Client: A loop histidine, next to a pair of leucines, marks the site this 76-residue minibinder faces on a Bacillaceae glutaredoxin.

The target sequence is: MRNVILYTKNPCSLCDEAKMMLELLQKDYSFNLIERDIETNDEWMERYHLLIPCVIIGEESFDGSQIDWDTLVRALQNGE

The starting binder is: PPGELARAQREAKEREARFGRMLPDSQQLIDDADARGELTPAQVAFYRNRLAEVREYVQRSLAEQRAEIRRLEAAQ

Here is the predicted structure of the unmutated complex.
Amino acid sequence: MRNVILYTKNPCSLCDEAKMMLELLQKDYSFNLIERDIETNDEWMERYHLLIPCVIIGEESFDGSQIDWDTLVRALQNGE
Amino acid sequence: PPGELARAQREAKEREARFGRMLPDSQQLIDDADARGELTPAQVAFYRNRLAEVREYVQRSLAEQRAEIRRLEAAQ
């Protein structure tokens, strides 16, 4: 089962929306959702602080401006 | 123990250097993209707010680390 990684922080309403989409997509696509809070890891903070929510599916990475339902579906279908 | 204090001091120095590079670099990245016309006014406001939130986090996190170092010093 593949992993989908979500870089996030709290509070972050865009991060909450991205998580909700991914949880709904788990009904139709098989993956583990791995959440990474950037406030718990300095390397994640350094790399992702302007990009969160950032979703990684396979070799593809999507930041907050790129995340919508159709984009995530396409990425999940490519990784099947 | 002396090893614990030395490790904490080294980590604090490393974290201060890391964030001391990160914050100005990110400010420059936003300013350059704005100057090139690559961001809407809403996007500029969004990234400036995000960087302000990160700056506040960094300040709090480093202050907590300094307080821990003071506690370790007092325990010697």

Consultant: All structures and binding effects here are computed predictions, not laboratory measurements.

Client: Consider p.Tyr57Phe with p.Glu73Arg, both in the binder's second helix. Tyr57 rests against target Glu39 and Met45 and hydrogen-bonds to the Glu39 backbone, while Glu73 makes no lasting contact. Does the pair raise, lower, or preserve binding?

Consultant: It raises predicted binding, and this design becomes the parent sequence. Phe57 keeps both neighbours without the hydrogen bond, and Arg73 stays off the target. The contacts don't explain the gain, and neither edit can take sole credit.

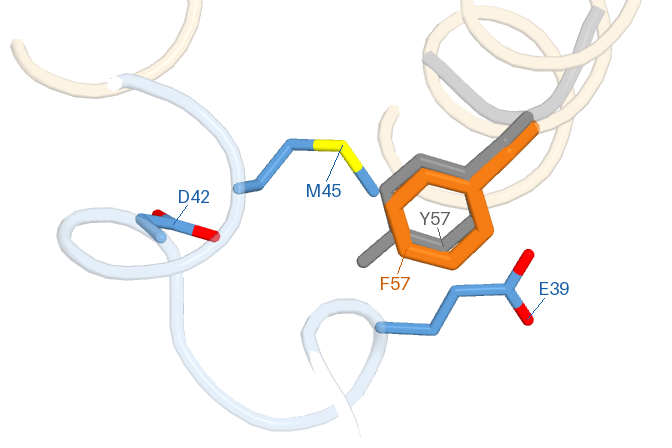
The p.Tyr57Phe edit, with the old side chain gray, the new one orange, and target Glu39, Asp42 and Met45 blue. Here and below, any dashes link polar atoms that lie close in one sampled model; the text follows the consensus of the predictions, so the two can differ.

Client: In the binder's first helix, Phe19 lies against target Asp42 and Met45. Could you say whether p.Phe19Leu is favourable?

Consultant: No, it is predicted to be unfavourable, so Phe19 stays. Leu19 has no stable hold on the target, and binder Glu53 loses its salt bridge to target Lys9. Leucine probably lacks the ring's reach.

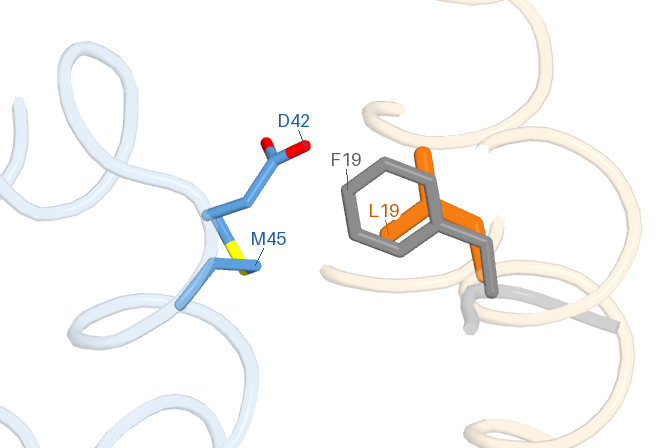
The p.Phe19Leu edit beside target Asp42 and Met45.

Client: Binder Phe57 touches target Glu39 and Met45. True or false: p.Phe57Leu would cost some binding.

Consultant: True, predicted binding falls, and Phe57 stays. Leu57 touches both residues plus target Lys9, but binder Val54 loses target Met45, and binder Arg50 loses its bond to the target His49 backbone. The cost may lie in those neighbouring changes.

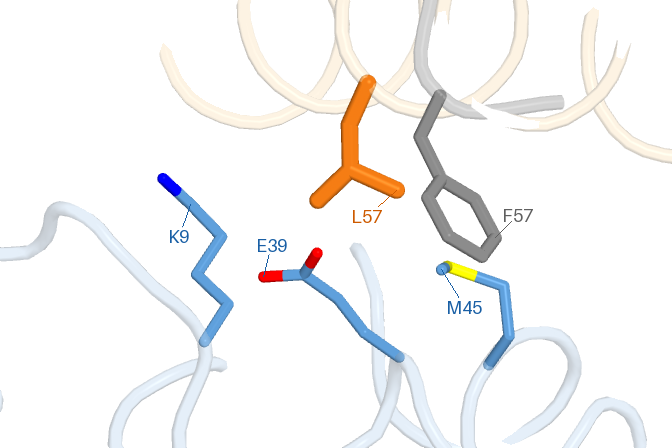
The p.Phe57Leu edit with target Lys9, Glu39 and Met45.

Client: Met22, in the binder's first helix, nestles among target Met45, Glu46 and His49. Is the p.Met22His variant a stronger binder?

Consultant: No, it is modelled as far weaker, so Met22 remains. His22 hydrogen-bonds to target His49 and the Glu46 backbone but gives up Met45. A flexible, nonpolar chain seems to fill this spot better than a polar ring, which must shed water to make its bonds.

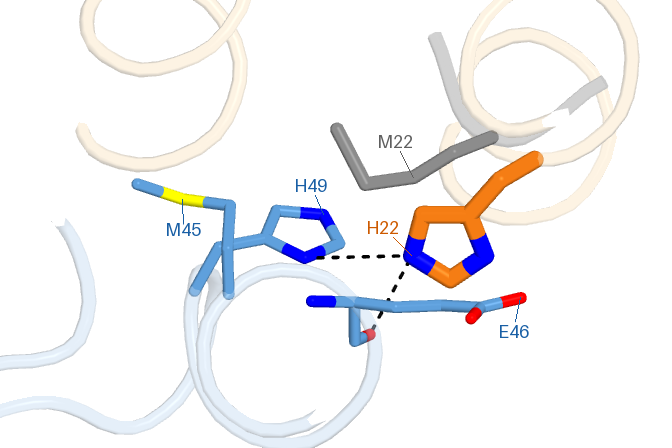
The p.Met22His edit among target Met45, Glu46 and His49.

Client: Consider p.Phe57Arg, replacing the ring that covers target Glu39 and Met45. Does it raise, lower, or preserve binding?

Consultant: It lowers predicted binding sharply and is dropped. Arg57 forms a salt bridge with target Glu39, but both it and binder Val54 are out of contact with Met45. The charge pair apparently cannot repay the lost nonpolar packing.

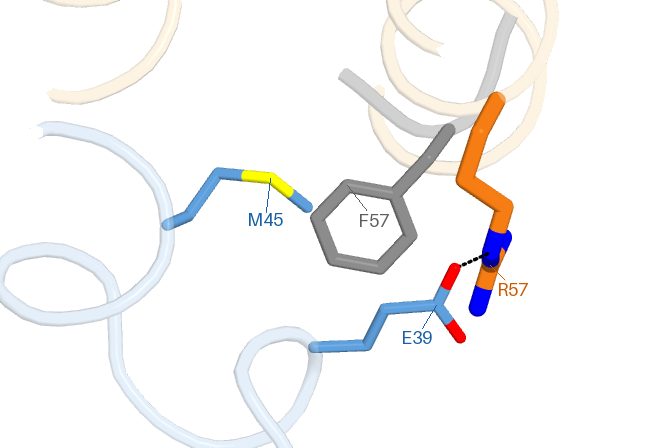
The p.Phe57Arg edit beside target Glu39 and Met45.

Client: Arg50, in the binder's second helix, touches target Ile52 and hydrogen-bonds to the backbone of His49 and Ile52. Is p.Arg50Asn a favourable change?

Consultant: Yes, it is predicted to be favourable and joins the parent sequence. Asn50 bonds to the backbone of target Leu50 and Ile52 and leans on Leu50, while binder Ser26 and Phe46 gain packing along that loop. A short amide can both donate and accept hydrogen bonds, and may let the loop sit more snugly.

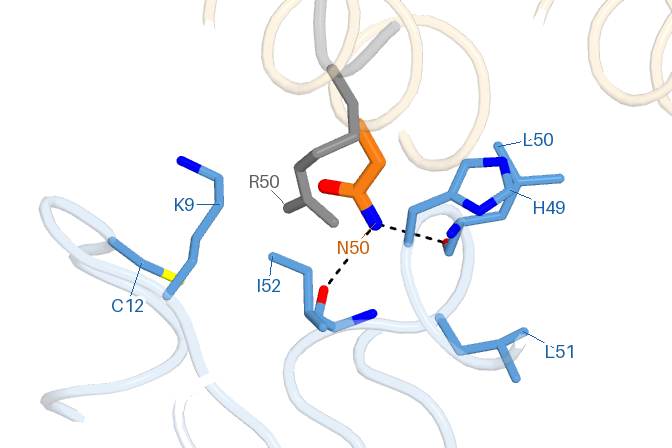
The p.Arg50Asn edit with target Lys9, His49, Leu50, Leu51 and Ile52.

Client: Arg18, in the binder's first helix, forms salt bridges with target Asp42 and Glu46. True or false: p.Arg18Tyr would cost some binding.

Consultant: True, and the computed loss is large, so Arg18 stays. Tyr18 touches and hydrogen-bonds to Glu46, but both salt bridges vanish. This acidic stretch of target helix likely calls for a positive charge.

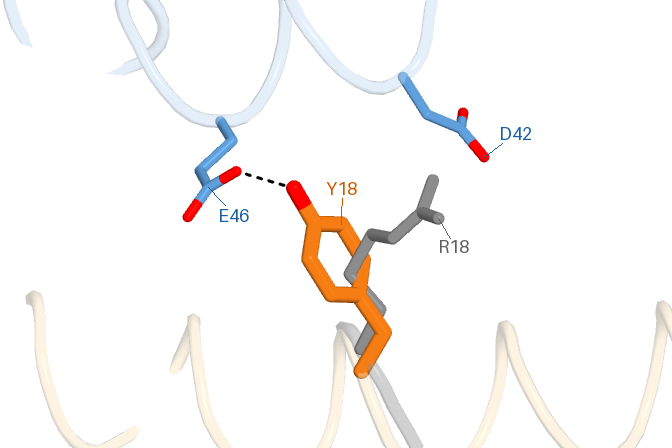
The p.Arg18Tyr edit facing target Asp42 and Glu46.

Client: Gln43, in the binder's second helix, only grazes target Ser65. Is the p.Gln43Glu variant stronger?

Consultant: No, it is expected to bind about as well, and the parent sequence keeps Gln43. Glu43 also just brushes Ser65, so the position is probably too peripheral for the new charge to matter.

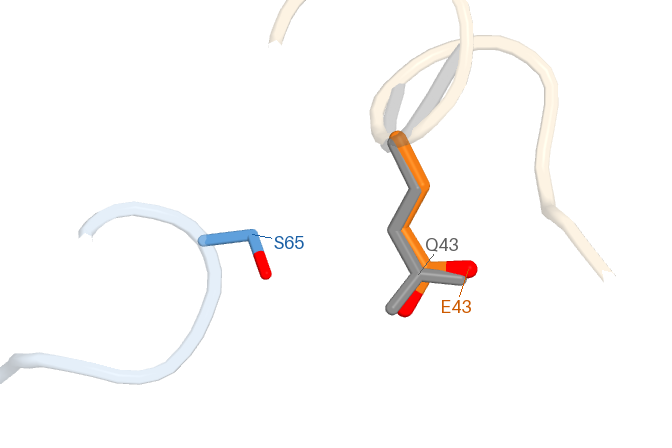
The p.Gln43Glu edit near target Ser65.

Client: Consider p.Tyr47Gln with p.Asn50Leu. Binder Tyr47 contacts target Leu50 and hydrogen-bonds to Asp63, while binder Asn50 bonds to the target backbone at Leu50 and Ile52. Does binding rise, fall, or hold?

Consultant: It falls in the prediction, and neither edit is kept. Gln47 bonds to the target Leu50 backbone but leaves Asp63. The new leucine touches target Lys9, Leu50 and Ile52, yet its side chain cannot hydrogen-bond. Binder Phe46 also loses much of its packing. Either edit could be responsible.

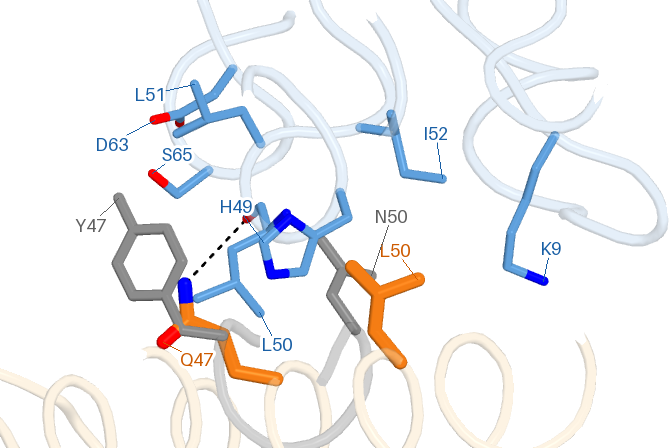
The p.Tyr47Gln and p.Asn50Leu edits with target Lys9, Leu50, Ile52 and Asp63.

Client: In the binder's second helix, Phe46 sits against target Leu14, Ile52, Gly64 and Ser65, and Phe57 against Glu39 and Met45. Could you say whether p.Phe46Tyr with p.Phe57Val is favourable?

Consultant: No, the pair is modelled as unfavourable and is set aside. Tyr46 adds hydrogen bonds to the backbone of target Leu51, Ile52 and Gly64. Val57 loses target Met45, though binder Val58 picks it up. Valine may be too short, or the hydroxyl costly to bury; this design cannot separate the two.

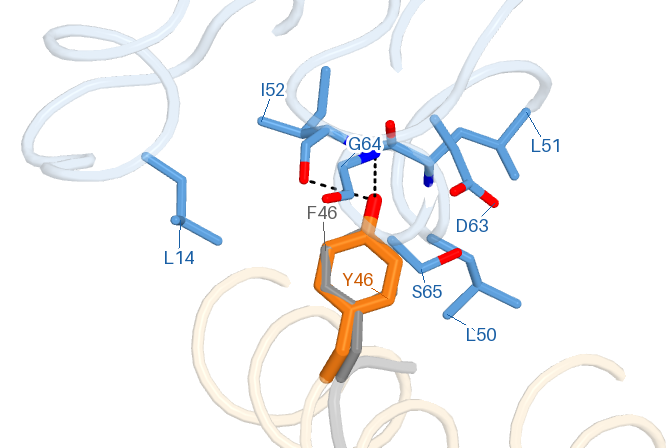
The p.Phe46Tyr edit among target Leu14, Leu51, Ile52, Asp63, Gly64 and Ser65.

Client: Ser26, in the binder's first helix, hydrogen-bonds to target His49 and touches both it and Leu50. True or false: p.Ser26Ile would cost some binding.

Consultant: True, predicted binding drops steeply, so Ser26 remains. Ile26 touches only Leu50, and binder Met22 slips off target Met45. The branched side chain has no hydroxyl for the histidine and probably crowds the site.

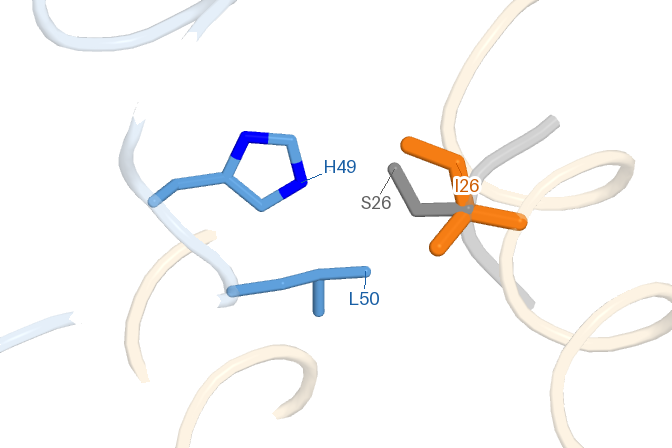
The p.Ser26Ile edit beside target His49 and Leu50.

Client: Binder Phe57 still rests on target Glu39 and Met45. Is the p.Phe57Tyr variant, restoring the starting residue, stronger?

Consultant: No, its computed binding is about the same, and Phe57 stays. Tyr57 keeps both contacts and regains the bond to the Glu39 backbone. That bond may merely replace one to water, leaving either ring suitable.

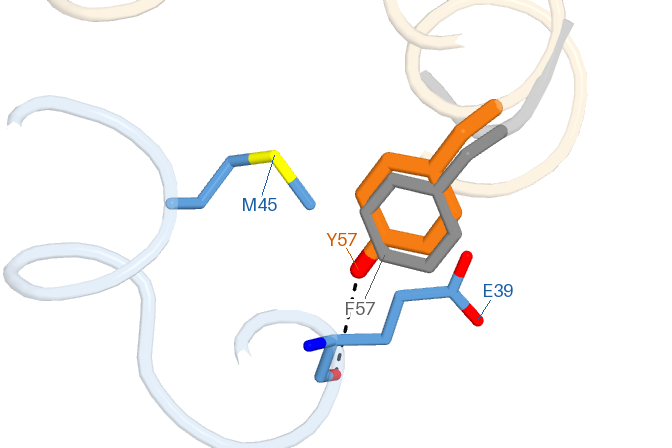
The p.Phe57Tyr edit against target Glu39 and Met45.

Client: Consider p.Arg15Pro in the binder's first helix with p.Glu53Asp in its second. Arg15 forms a salt bridge with target Asp42, and Glu53 with target Lys9. Do they raise, lower, or preserve binding?

Consultant: They lower predicted binding greatly, and both are dropped. Asp53 keeps the Lys9 bridge, whereas Pro15 has no lasting contact. Proline is the likelier culprit, since it removes a charge and tends to disrupt helices, but its effect is not isolated.

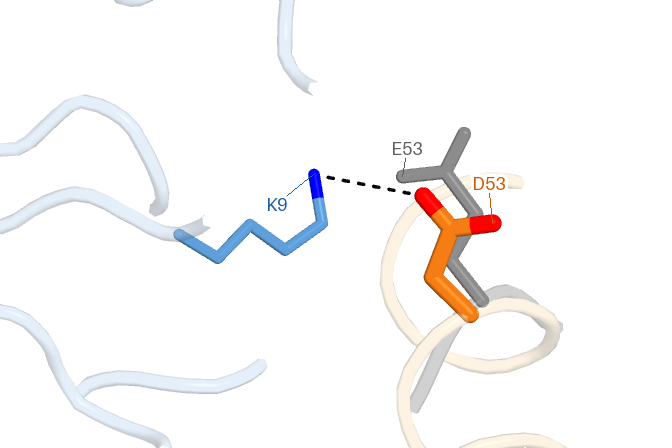
The p.Glu53Asp edit facing target Lys9.

Client: Val54, in the binder's second helix, touches target Met45 and His49. Is p.Val54Ser a favourable change?

Consultant: Yes, it is predicted to be favourable and enters the parent sequence. Ser54 gives up Met45 but hydrogen-bonds to His49, and binder Phe19 regains target Asp42. The histidine now has a serine partner on each binder helix, which plausibly suits its polar ring better than valine does.

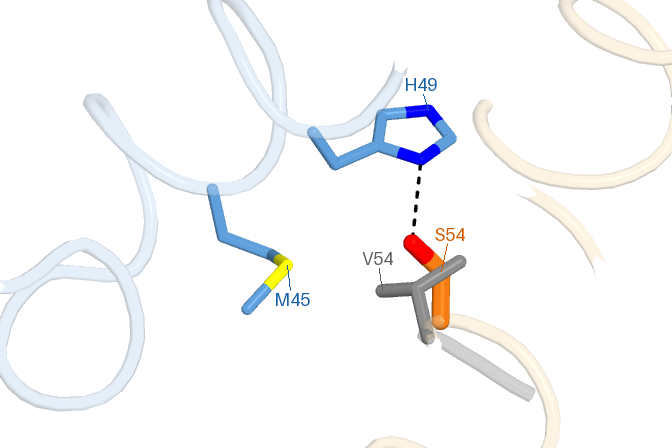
The p.Val54Ser edit beside target Met45 and His49.

Client: Binder Arg15 still pairs with target Asp42. True or false: p.Arg15Asn would cost some binding.

Consultant: True, modelled binding is lower, so Arg15 stays. Asn15 offers Asp42 a hydrogen bond in place of the salt bridge, and binder Arg18 and Phe19 each lose some packing. Arginine's charge and length both seem useful here.

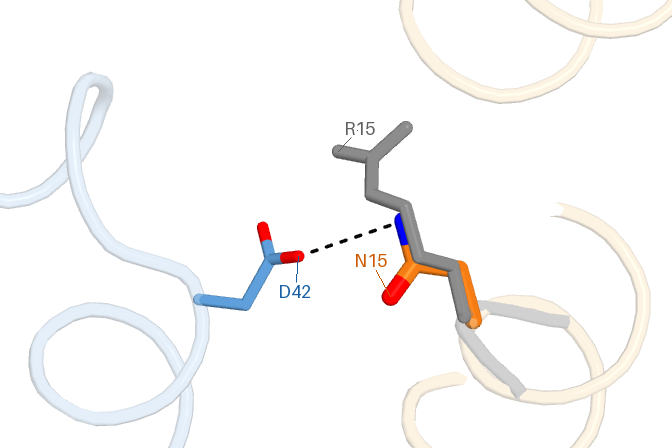
The p.Arg15Asn edit facing target Asp42.

Client: With Asn50 and Ser54 now in the binder, Phe57 still contacts target Glu39 and Met45. Is the p.Phe57Leu variant stronger in this setting?

Consultant: No, it is predicted to bind about as well, and Phe57 is retained. Leu57 again touches target Lys9, Glu39 and Met45, and binder Asn50 gains a hydrogen bond to Lys9. The earlier penalty is gone, perhaps because it involved contacts made by Arg50 and Val54. An edit's effect can depend on its neighbours.

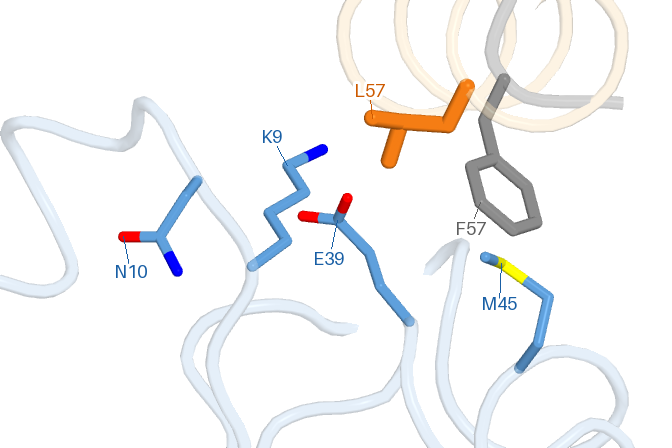
The p.Phe57Leu edit with target Lys9, Asn10, Glu39 and Met45.

Client: Consider p.Leu51Phe in the second helix, where binder Leu51 touches target Leu50. Does it raise, lower, or preserve binding?

Consultant: It preserves predicted binding and is not carried forward. Phe51 meets the same target leucine and finds no new partner, so the extra bulk appears to add little.

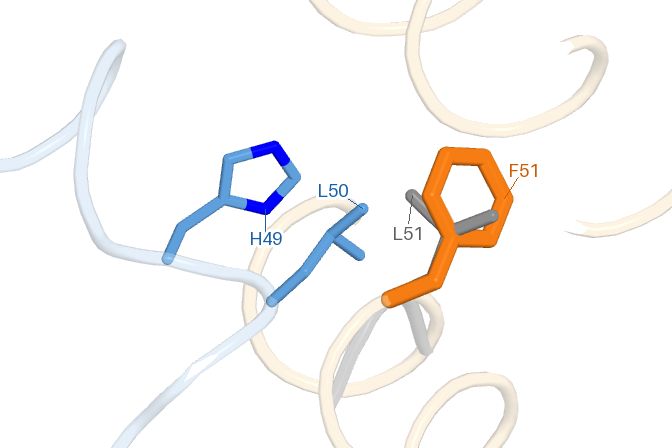
The p.Leu51Phe edit near target His49 and Leu50.

Client: Which design is best overall?

Consultant: The one carrying p.Arg50Asn, p.Val54Ser, p.Tyr57Phe and p.Glu73Arg. It is predicted to bind far better than the start, and its interface is modelled with confidence.

Its sequence is: PPGELARAQREAKEREARFGRMLPDSQQLIDDADARGELTPAQVAFYRNNLAESREFVQRSLAEQRAEIRRLRAAQ

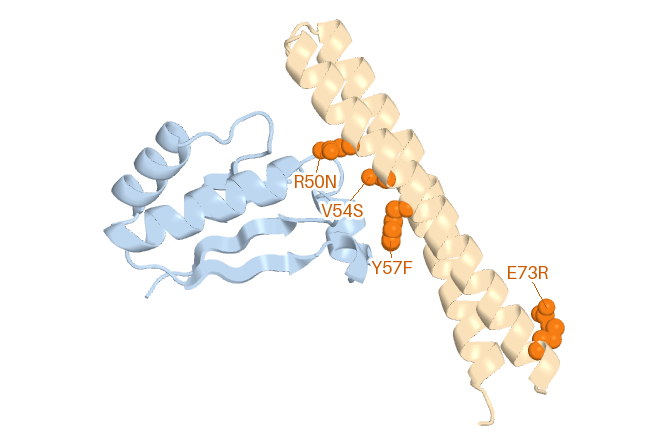
The whole final complex, with the target pale blue, the binder pale orange, and side chains that differ from the start as orange spheres.

Client: What does this target want from a binder?

Consultant: The predictions favor small polar side chains along the target's histidine loop: serines at binder positions 26 and 54 for His49, and asparagine at 50 for the backbone of Leu50 and Ile52. They favor arginines at 15 and 18 opposite target Asp42 and Glu46, and nonpolar cover for target Met45 from binder Phe19, Met22 and Phe57. Tyrosine also serves at 57, as does leucine once Asn50 and Ser54 are present.

Binder Phe46 and Tyr47 cover the patch around target Ile52 and Asp63, and binder Glu53 pairs with target Lys9, though no single edit isolates their worth. Binder positions 43 and 51 tolerate the changes tried.

The predictions argue against removing those arginines, shrinking Phe19, adding bulk at 26, or trading the packing of Met22 or Phe57 on target Met45 for a new hydrogen bond or salt bridge.